Interviewer: The site on elongation factor Ts, from Actinomycetes, poses a mixed chemical problem: oily side chains lie among positively charged lysines and arginines. A small binder has to cover the first without wasting the second. These are the two chains.
Target, elongation factor Ts: MSAFTAADVKRLRDATGAGMMDCKKALTEADGDYDKAVEFLRVKGAKDVGKRLERSTTNGVVVSKDGALLELDCETDFVAKNADFVALADRLLEIGLQNTPADAEALLNTEVDGQTVAALVEGESARIGEKLVLSRFVAFEGATATYLHKRATDLPPAIGVAVQYSGGSEDAARSLAMHIAAARPRYLTRDEVPAEAVETERRVAEQTAKEEGKPEQAITKIVEGRVNAYYKDFVLLEQPSITEPKRTVKQIVDEAGMTVERFARFEVGQA
Starting binder, 73 residues: SKYKELVIKLAFYLSIRQTREMFDAFEKLEEGKKNGKLEEAVFEMFKLMDKFDGLISEEVLEEMFDYLAELEQ

Modelled complex:
């Protein structure tokens, strides 16, 4: 049926920088003749005027142990890859586990062997020649699950999630932690969403609908739909499952007999 | 299934709604393999891949092409 395959399209895109649909059109016009398709694209002057993958300007690591998460930031990926840097993050996490500070600020003020953690971090920063920032710390009690995600094979984890739960199973909680890492919820329940955030979304939705030329009599329903979409985007329990999108996270956790108490998600380079 | 692992990887680059579009496109690919309409499903997938070009890492895109190549066998 087709004179060419997806592999042919990939090869043409790699060689020419043209968009995938332009590559498909060129192969179609060339009746699958790769060299002719390359020629077609060069004559047309089609170029990759691409949207770039947005790169993080901050580096670092997220580490986890025993229901705690810690984020340690640095300037370059060279430092992030360094075993001494990761070992420092692990040491800071261990200090946090032993002293149970409420957050990163309290951890920084913790004293170990006559020295604050802040001074320890500053000393390492001076030795390495980059600014180091202990930016986030949390420690949950009771049943917890964690998930760490690497952005690239040669970098340490840049995303970390901790879930505090009751009931269910460790497997269900780990699956939920992975979902949180990918789906980026901001809140556990709808009740946690600040009224101001909802009002802002309502105003933006109304103004957007007006600027798109939507009929006045439809604006109320459009705005309510967009506010509902905001909840589905950012409230964990209302989010769809990534691999079972007709089911919500709430349905999945309820079927597992699990109650989610709270979660934390740290991502290097993000708030 | 194999594409669900890809959908999870895509979720780290795409919004929830964009990820759902990808999920639906993968479902159409699997159905198209079974009912002889794979070419149409591949065309629809290429439109989405082009739409999201620049958002997805080149590594994940290569995995998507590998998946498509396996389906076309």
């Amino acid at each position: 049926m087709s004179a060419f395959t997806a592999a042919d399209v990939k090869r043409l895109r790699d060689a020419t920088g043209a968009g995938m649909m332009d590559c498909k059109k060129a192969l179609t016009e060339a009746d699958g003749d790769y060299d002719k398709a390359v020629e077609f694209l060069r004559v047309k002057g089609a170029k990759d005027v691409g949207k770039r993958l947005e790169r993080s300007t901050t580096n670092g690591v997220v580490v986890s142990k025993d229901g705690a998460l810690l984020e340690l930031d640095c300037e370059t990926d060279f430092v992030a890859k360094n075993a001494d840097f990761v070992a420092l993050a692990d040491r800071l996490l261990e200090i946090g586990l032993q002293n149970t500070p409420a957050d990163a600020e309290a951890l920084l003020n913790t004293e170990v062997d006559g020295q604050t953690v802040a001074a320890l971090v500053e000393g390492e920063s001076a030795r390495i020649g980059e600014k180091l920032v202990l930016s986030r710390f949390v420690a949950f009690e009771g049943a917890t699950a964690t998930y760490l995600h690497k952005r690239a094979t040669d970098l340490p984890p840049a995303i970390g999630v901790a879930v505090q739960y009751s009931g269910g199973s460790e497997d269900a909680a780990r699956s939920l932690a992975m979902h949180i890492a990918a789906a980026r919820p901001r809140y556990l329940t709808r009740d946690e969403v600040p009224a101001e955030a909802v009002e802002t979304e309502r105003r933006v939705a109304e103004q957007t609908a007006k600027e798109e030329g939507k009929p006045e009599q439809a604006i109320t329903k459009i705005v309510e739909g967009r506010v509902n979409a905001y909840y589905k985007d950012f409230v964990l329990l209302e989010q769809p499952s990534i691999t079972e999108p007709k089911r919500t996270v709430k349905q999945i956790v309820d079927e597992a007999g699990m109650t989610v108490e709270r979660f934390a998600r740290f991502e290097v380079g993000q708030a | 299934s194999k594409y669900k692992e890809l959908v999870i990887k895509l979720a780290f680059y795409l919004s929830i709604r964009q990820t759902r579009e990808m999920f639906d496109a993968f479902e159409k690919l699997e159905e198209g393999k079974k009912n002889g309409k794979l070419e149409e499903a591949v065309f629809e997938m290429f439109k989405l891949m082009d739409k999201f070009d620049g958002l997805i890492s080149e590594e994940v895109l290569e995995e998507m092409f590998d998946y498509l190549a396996e389906l076309e066998q």
What holds them together at the outset?

Designer: Everything here, from the shapes of the complexes to the effects on binding, is computed, and none of it has been measured. In the starting model, the binder's helices 1 and 2 lie against the target's Met178 to Arg184 stretch, Asp233, and the loop from Gln239 to Pro245. Its helices 3 and 4 cover the target's Ala6, Val9, Met20, Met21 and Lys24. The binder's Arg17 pairs with the target's Asp233, and its Asp53 and Glu58 pair with the target's Arg13.

Interviewer: Start with helix 2 of the binder. What does Phe23→Tyr do?

Designer: Predicted affinity is essentially unchanged, so the starting design remains the incumbent. Phe23 rests on the target's Thr243 and Pro245, and Tyr23 does the same. The likely reason is that the aromatic ring is kept, and the added hydroxyl finds no new partner.

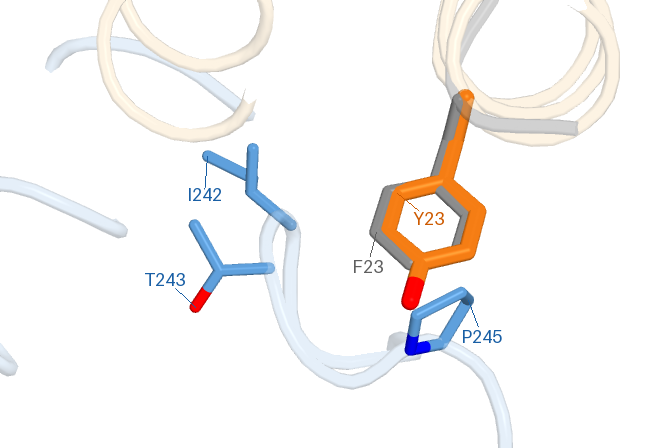
Phe23→Tyr, with the old side chain in gray, the new one in orange and the target's Ile242, Thr243 and Pro245 in blue. These views use one predicted model apiece and draw its polar contacts as dashes; the discussion ignores those that don't recur across predictions.

Interviewer: Next, two substitutions together on helix 3: Phe43→Asp + Phe46→Leu.

Designer: This variant also leaves predicted affinity about level, and the incumbent stays. Phe43 touches the target's Met21 and Lys24; Asp43 gives up Met21 but forms a salt bridge with Lys24. Phe46 covers the target's Ala6, Val9 and Lys24, while Leu46 keeps only Val9. Perhaps the new charge pairing offsets the lost oily contact, but the two effects can't be separated.

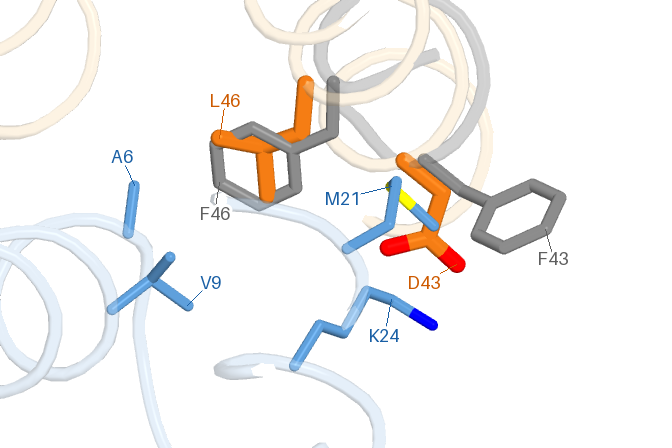
Phe43→Asp + Phe46→Leu, beside the target's Ala6, Val9, Met21 and Lys24.

Interviewer: And Ser57→Asp, in the loop before helix 4?

Designer: No real change in predicted affinity, and the incumbent is kept. Ser57 only grazes the target's Leu53, and Asp57 has no lasting contact at all. Nearby, the binder's Asp50 gains the target's Gly19 while its Leu61 loses Met20. A position with so little contact probably has little to lose.

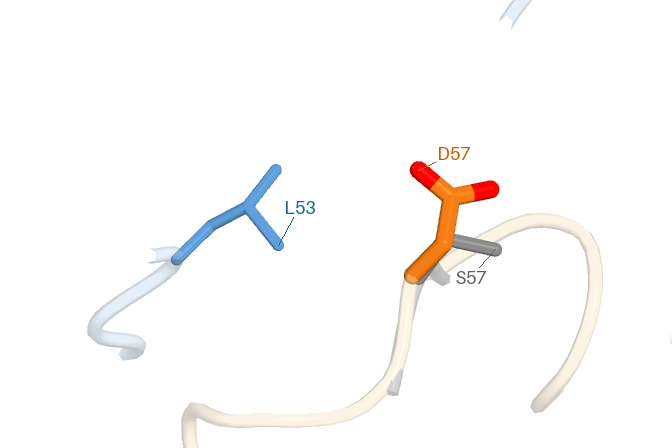
Ser57→Asp, beside the target's Leu53.

Interviewer: Back to position 23, with a flexible, oily side chain: Phe23→Met.

Designer: Predicted affinity is much lower, and the incumbent stands. Phe23 sits on the target's Thr243 and Pro245; with Met23 the model no longer places the binder dependably. Met is oily too, so the missing aromatic ring is the likelier cause.

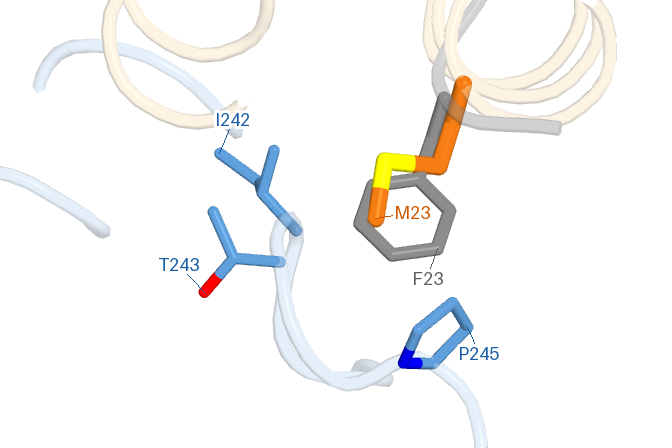
Phe23→Met, beside the target's Ile242, Thr243 and Pro245.

Interviewer: What about a smaller, branched side chain there, Phe23→Val?

Designer: Again, predicted affinity falls a long way, and the incumbent is retained. The same contacts with the target's Thr243 and Pro245 are at stake, and the binding arrangement becomes unreliable. Val is smaller than Phe and has no ring, so it probably covers this surface poorly.

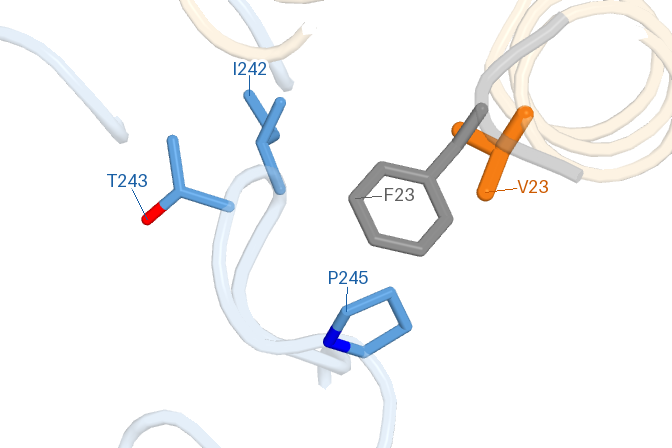
Phe23→Val, beside the target's Ile242, Thr243 and Pro245.

Interviewer: Glu39→Arg reverses a charge on helix 3. What follows?

Designer: Predicted affinity hardly moves, and the incumbent is unchanged. Glu39 lies against the target's Ser2, whereas the Arg39 side chain hydrogen-bonds to the backbone of the target's Phe4. The binder's Phe43 also trades the target's Met21 for Phe4. One modest contact seems to replace another, which may be why the charge reversal costs so little.

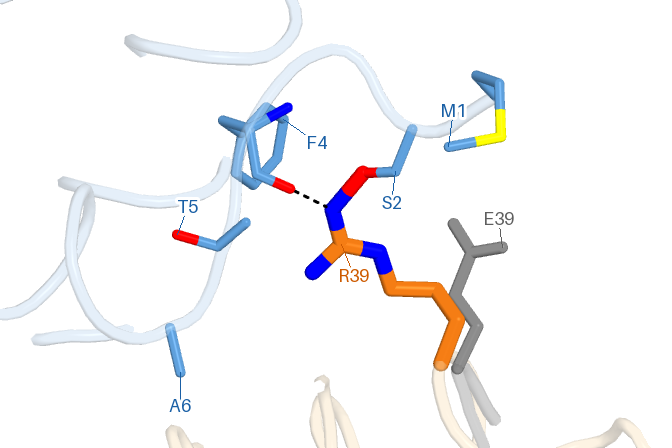
Glu39→Arg, beside the target's Met1, Ser2, Phe4, Thr5 and Ala6.

Interviewer: Now a pair, Leu14→Arg + Arg20→Glu, one in a loop and one on helix 2.

Designer: Predicted affinity is far lower, and the incumbent holds. Leu14 lies at the edge of contact with the target's Arg184, and Arg20 rests on the target's Pro245. Neither replacement has a trustworthy placement. Arg14 would bring a second positive charge near Arg184, a plausible source of repulsion, but nothing here shows which substitution does the damage.

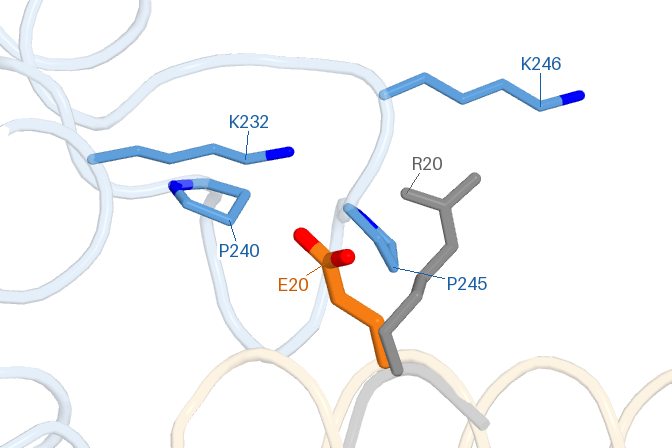
Arg20→Glu, from the paired variant, beside the target's Lys232, Pro240, Pro245 and Lys246.

Interviewer: On helix 4, Phe65→His swaps an oily ring for a more polar one.

Designer: Predicted affinity is higher, and this variant becomes the incumbent. Phe65 touches the target's Ala6, Lys10 and Met20; His65 keeps Met20, gains Val9 and drops the other two. Around it, the binder's Phe43 moves from the target's Met21 and Lys24 to Met1 and Ser2, and its Phe46 exchanges Val9 for Phe4. His is smaller than Phe yet still aromatic, which may suit this spot, though the contacts alone don't explain the gain.

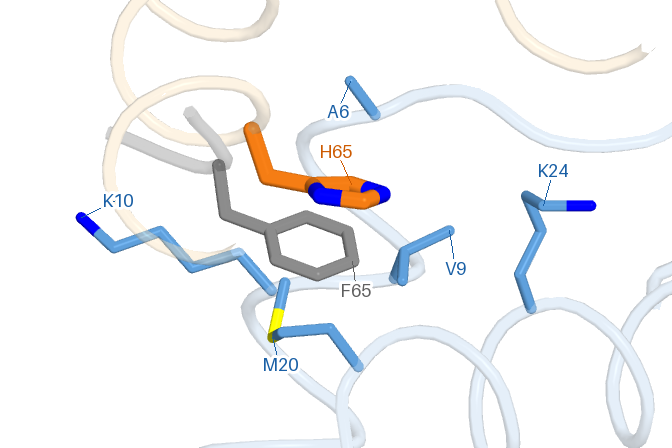
Phe65→His, beside the target's Ala6, Val9, Lys10, Met20 and Lys24.

Interviewer: With His65 in place, consider Thr19→Asp + Phe46→Leu.

Designer: Predicted affinity drops steeply, so the His65 design remains the incumbent. Thr19, on helix 2, just brushes the target's Ile242. Phe46 now covers the target's Phe4, Thr5, Ala6 and Lys24. With both changes, the modelled placement can't be relied on. Phe46→Leu appears earlier without such a loss, though beside a different partner and in a different background. A charge near oily Ile242 is therefore a suspect, not a proven cause.

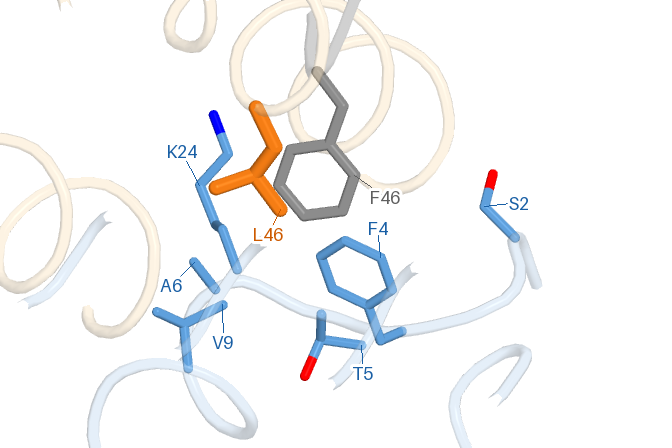
Phe46→Leu, from the paired variant, beside the target's Ser2, Phe4, Thr5, Ala6, Val9 and Lys24.

Interviewer: Helix 1 next: Ile8→Tyr.

Designer: Here predicted affinity is higher, and the variant takes over as the incumbent. Ile8 touches only the target's Thr243. The Tyr8 side chain hydrogen-bonds to the backbone of Met178 and lies against the target's Met178, Ala182 and Ile242. The whole binder shifts, and the backbone of its Leu14 gains a hydrogen bond to the target's Arg184. Tyr offers both a broad ring and a polar group, which probably accounts for part of the gain.

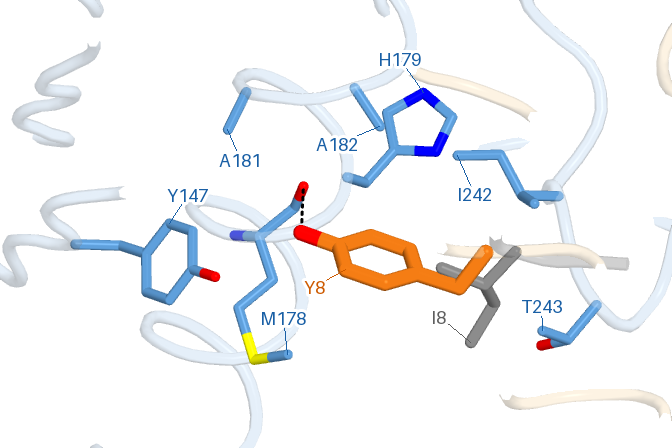
Ile8→Tyr, beside the target's Tyr147, Met178, His179, Ala181, Ala182, Ile242 and Thr243.

Interviewer: Leu55→Gln changes an oily loop residue to a polar one. Does it matter?

Designer: It does: predicted affinity is much lower, and the Tyr8 design stays the incumbent. Yet neither Leu55 nor Gln55 has a steady contact with the target. What disappears is elsewhere: the backbone hydrogen bonds from the binder's Ala11 and Leu14 to the target's Arg184. Leu55 may matter to the binder's own fold, where a polar side chain would fit less well.

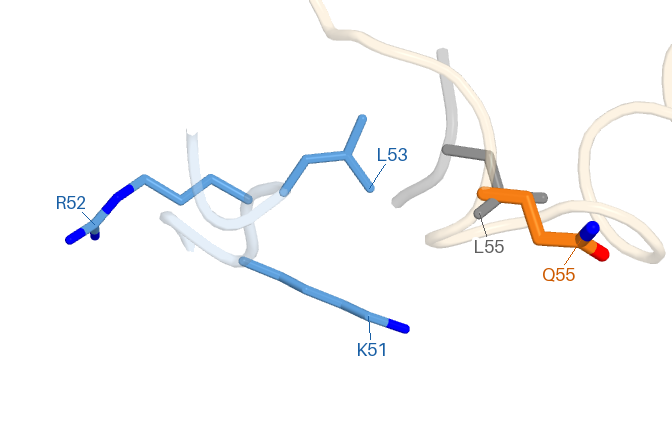
Leu55→Gln, beside the target's Lys51, Arg52 and Leu53.

Interviewer: And Phe23→Glu + Asp50→Glu, on helices 2 and 3?

Designer: Predicted affinity is far below that of the incumbent, which is kept. Phe23 covers the target's Thr243 and Pro245. Asp50 touches Gly19 and Met20, and its side chain hydrogen-bonds to the backbone of Met20 and Met21. The altered complex has no dependable arrangement. Glu23 replaces an aromatic ring with a charge, a likely problem, but the share due to Asp50→Glu remains unknown.

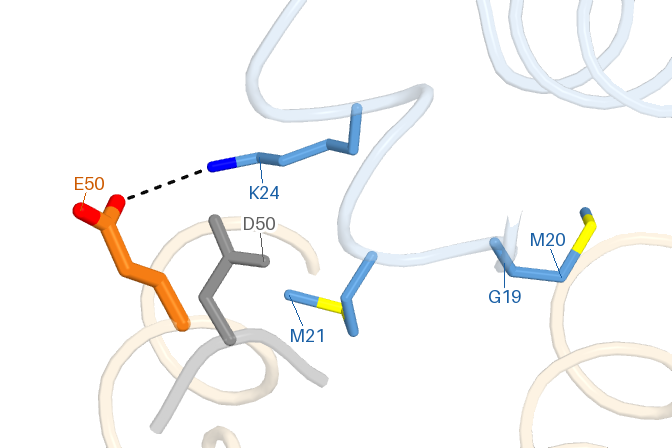
Asp50→Glu, from the paired variant, beside the target's Gly19, Met20, Met21 and Lys24.

Interviewer: Another pair: Phe23→Leu + Leu55→Thr.

Designer: Predicted affinity is again much lower, leaving the incumbent in place. Leu23 still touches the target's Thr243 and Pro245, and Thr55, like Leu55, has no steady contact. But the binder shifts: Tyr8 loses its hydrogen bond to Met178, and Ala11 loses its own to Arg184. A new salt bridge between the binder's Glu5 and the target's Arg174 doesn't make up for this. Losing the ring at 23 and adding polarity at 55 could each contribute.

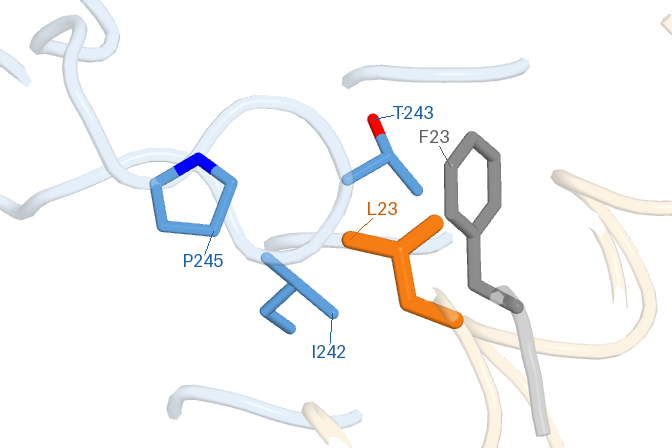
Phe23→Leu, from the paired variant, beside the target's Ile242, Thr243 and Pro245.

Interviewer: Asp53→Arg reverses the charge in the loop after helix 3.

Designer: Predicted affinity is sharply lower, and the incumbent survives. Asp53 has only marginal contact with the target's Arg13, Val49 and Lys51, and the model finds no reliable placement for the Arg53 variant. Putting a positive charge near Arg13 and Lys51 probably creates repulsion.

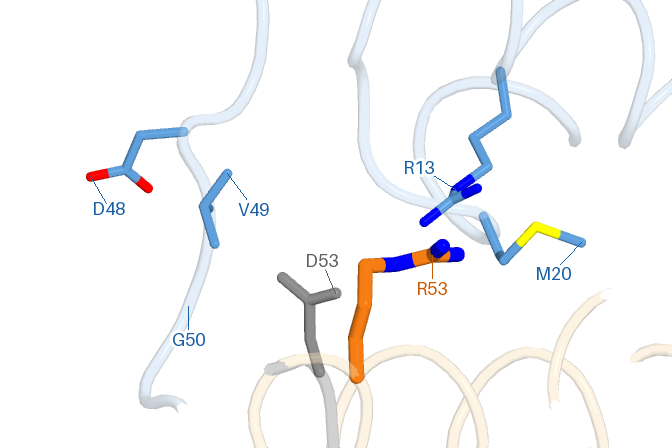
Asp53→Arg, laid onto the earlier design's pose, beside the target's Arg13, Met20, Asp48, Val49 and Gly50.

Interviewer: Arg17→Lys keeps the positive charge on helix 2. Is that enough?

Designer: Apparently not: predicted affinity is much lower, and the incumbent remains. Arg17 forms a salt bridge with the target's Asp233, while Lys17 leaves the complex without a trustworthy arrangement. Lys is shorter and has a smaller charged group, so it may not replace Arg in this pairing.

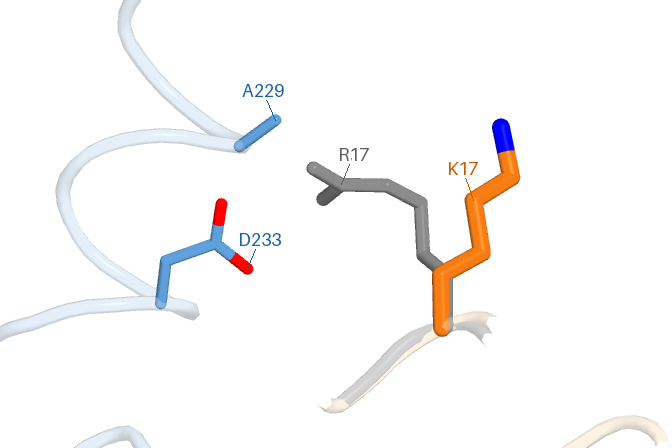
Arg17→Lys, laid onto the earlier design's pose, beside the target's Ala229 and Asp233.

Interviewer: Then Phe46→Tyr + Leu55→Ile, on helix 3 and in the loop after it.

Designer: Predicted affinity is higher, and this variant becomes the incumbent. The contacts don't explain why. Phe46 touches the target's Ala6, Val9, Met20, Met21 and Lys24, whereas Tyr46 keeps only Lys24. The binder's Phe43 and Lys47 lose contacts too, and Ile55 has none. Ile does keep position 55 oily, but the gain can't be assigned to either substitution.

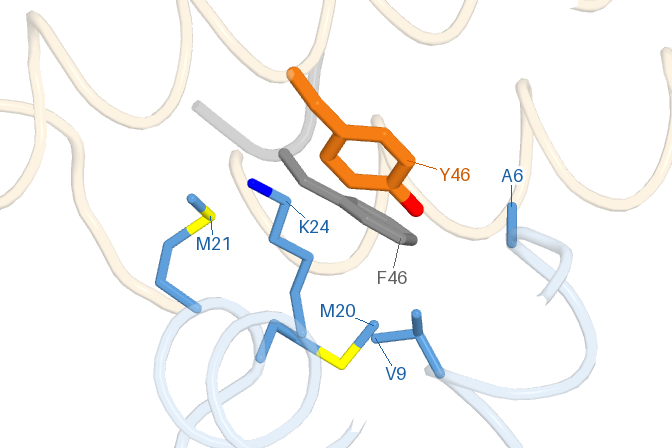
Phe46→Tyr, from the paired variant, beside the target's Ala6, Val9, Met20, Met21 and Lys24.

Interviewer: So which design stands at the end?

Designer: That last incumbent, which carries Ile8→Tyr, Phe46→Tyr, Leu55→Ile and Phe65→His. Its predicted affinity is much higher than the starting design's.
Final binder: SKYKELVYKLAFYLSIRQTREMFDAFEKLEEGKKNGKLEEAVFEMYKLMDKFDGIISEEVLEEMHDYLAELEQ

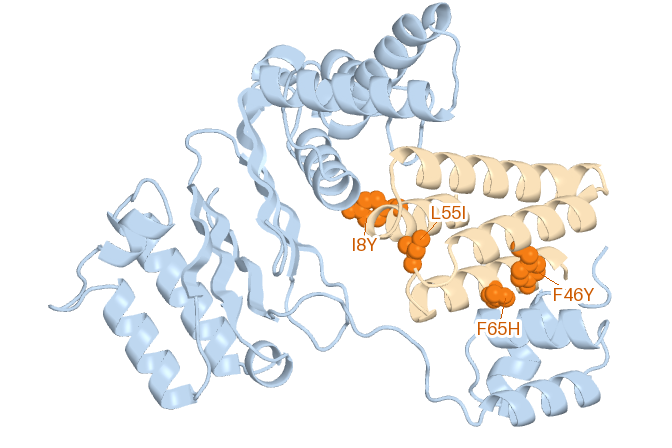
The whole final complex, with the target in pale blue, the binder in pale orange and the side chains that differ from the start as orange spheres.

Interviewer: What does this target want from a binder?

Designer: The predictions favor an aromatic side chain at binder position 23, against the target's Thr243 and Pro245. Phe and Tyr serve about equally, while Met and Val each fail alone, and Leu and Glu fail in pairs. Position 8 favors Tyr, which combines ring contact with a hydrogen bond to the backbone of Met178. Position 17 favors Arg opposite Asp233; Lys is a poor substitute.

Facing the target's basic residues, acidic side chains look right. In the final model, the binder's Asp50, Asp53 and Asp66 pair with Lys24, Lys25 and Lys10, and Arg at 53 is predicted to be costly. His is favored at 65, near Val9 and Met20. Tyr at 46 is promising, but it was only modelled together with Ile55. Position 55 seems to need an oily side chain despite lacking target contact: Gln fails alone, and Thr fails alongside Leu23. Positions 39 and 57 look tolerant, at least to the single changes seen here.

The things to avoid, then, are losing the ring at 23, weakening the Arg17 pairing, and placing positive charge beside the target's own.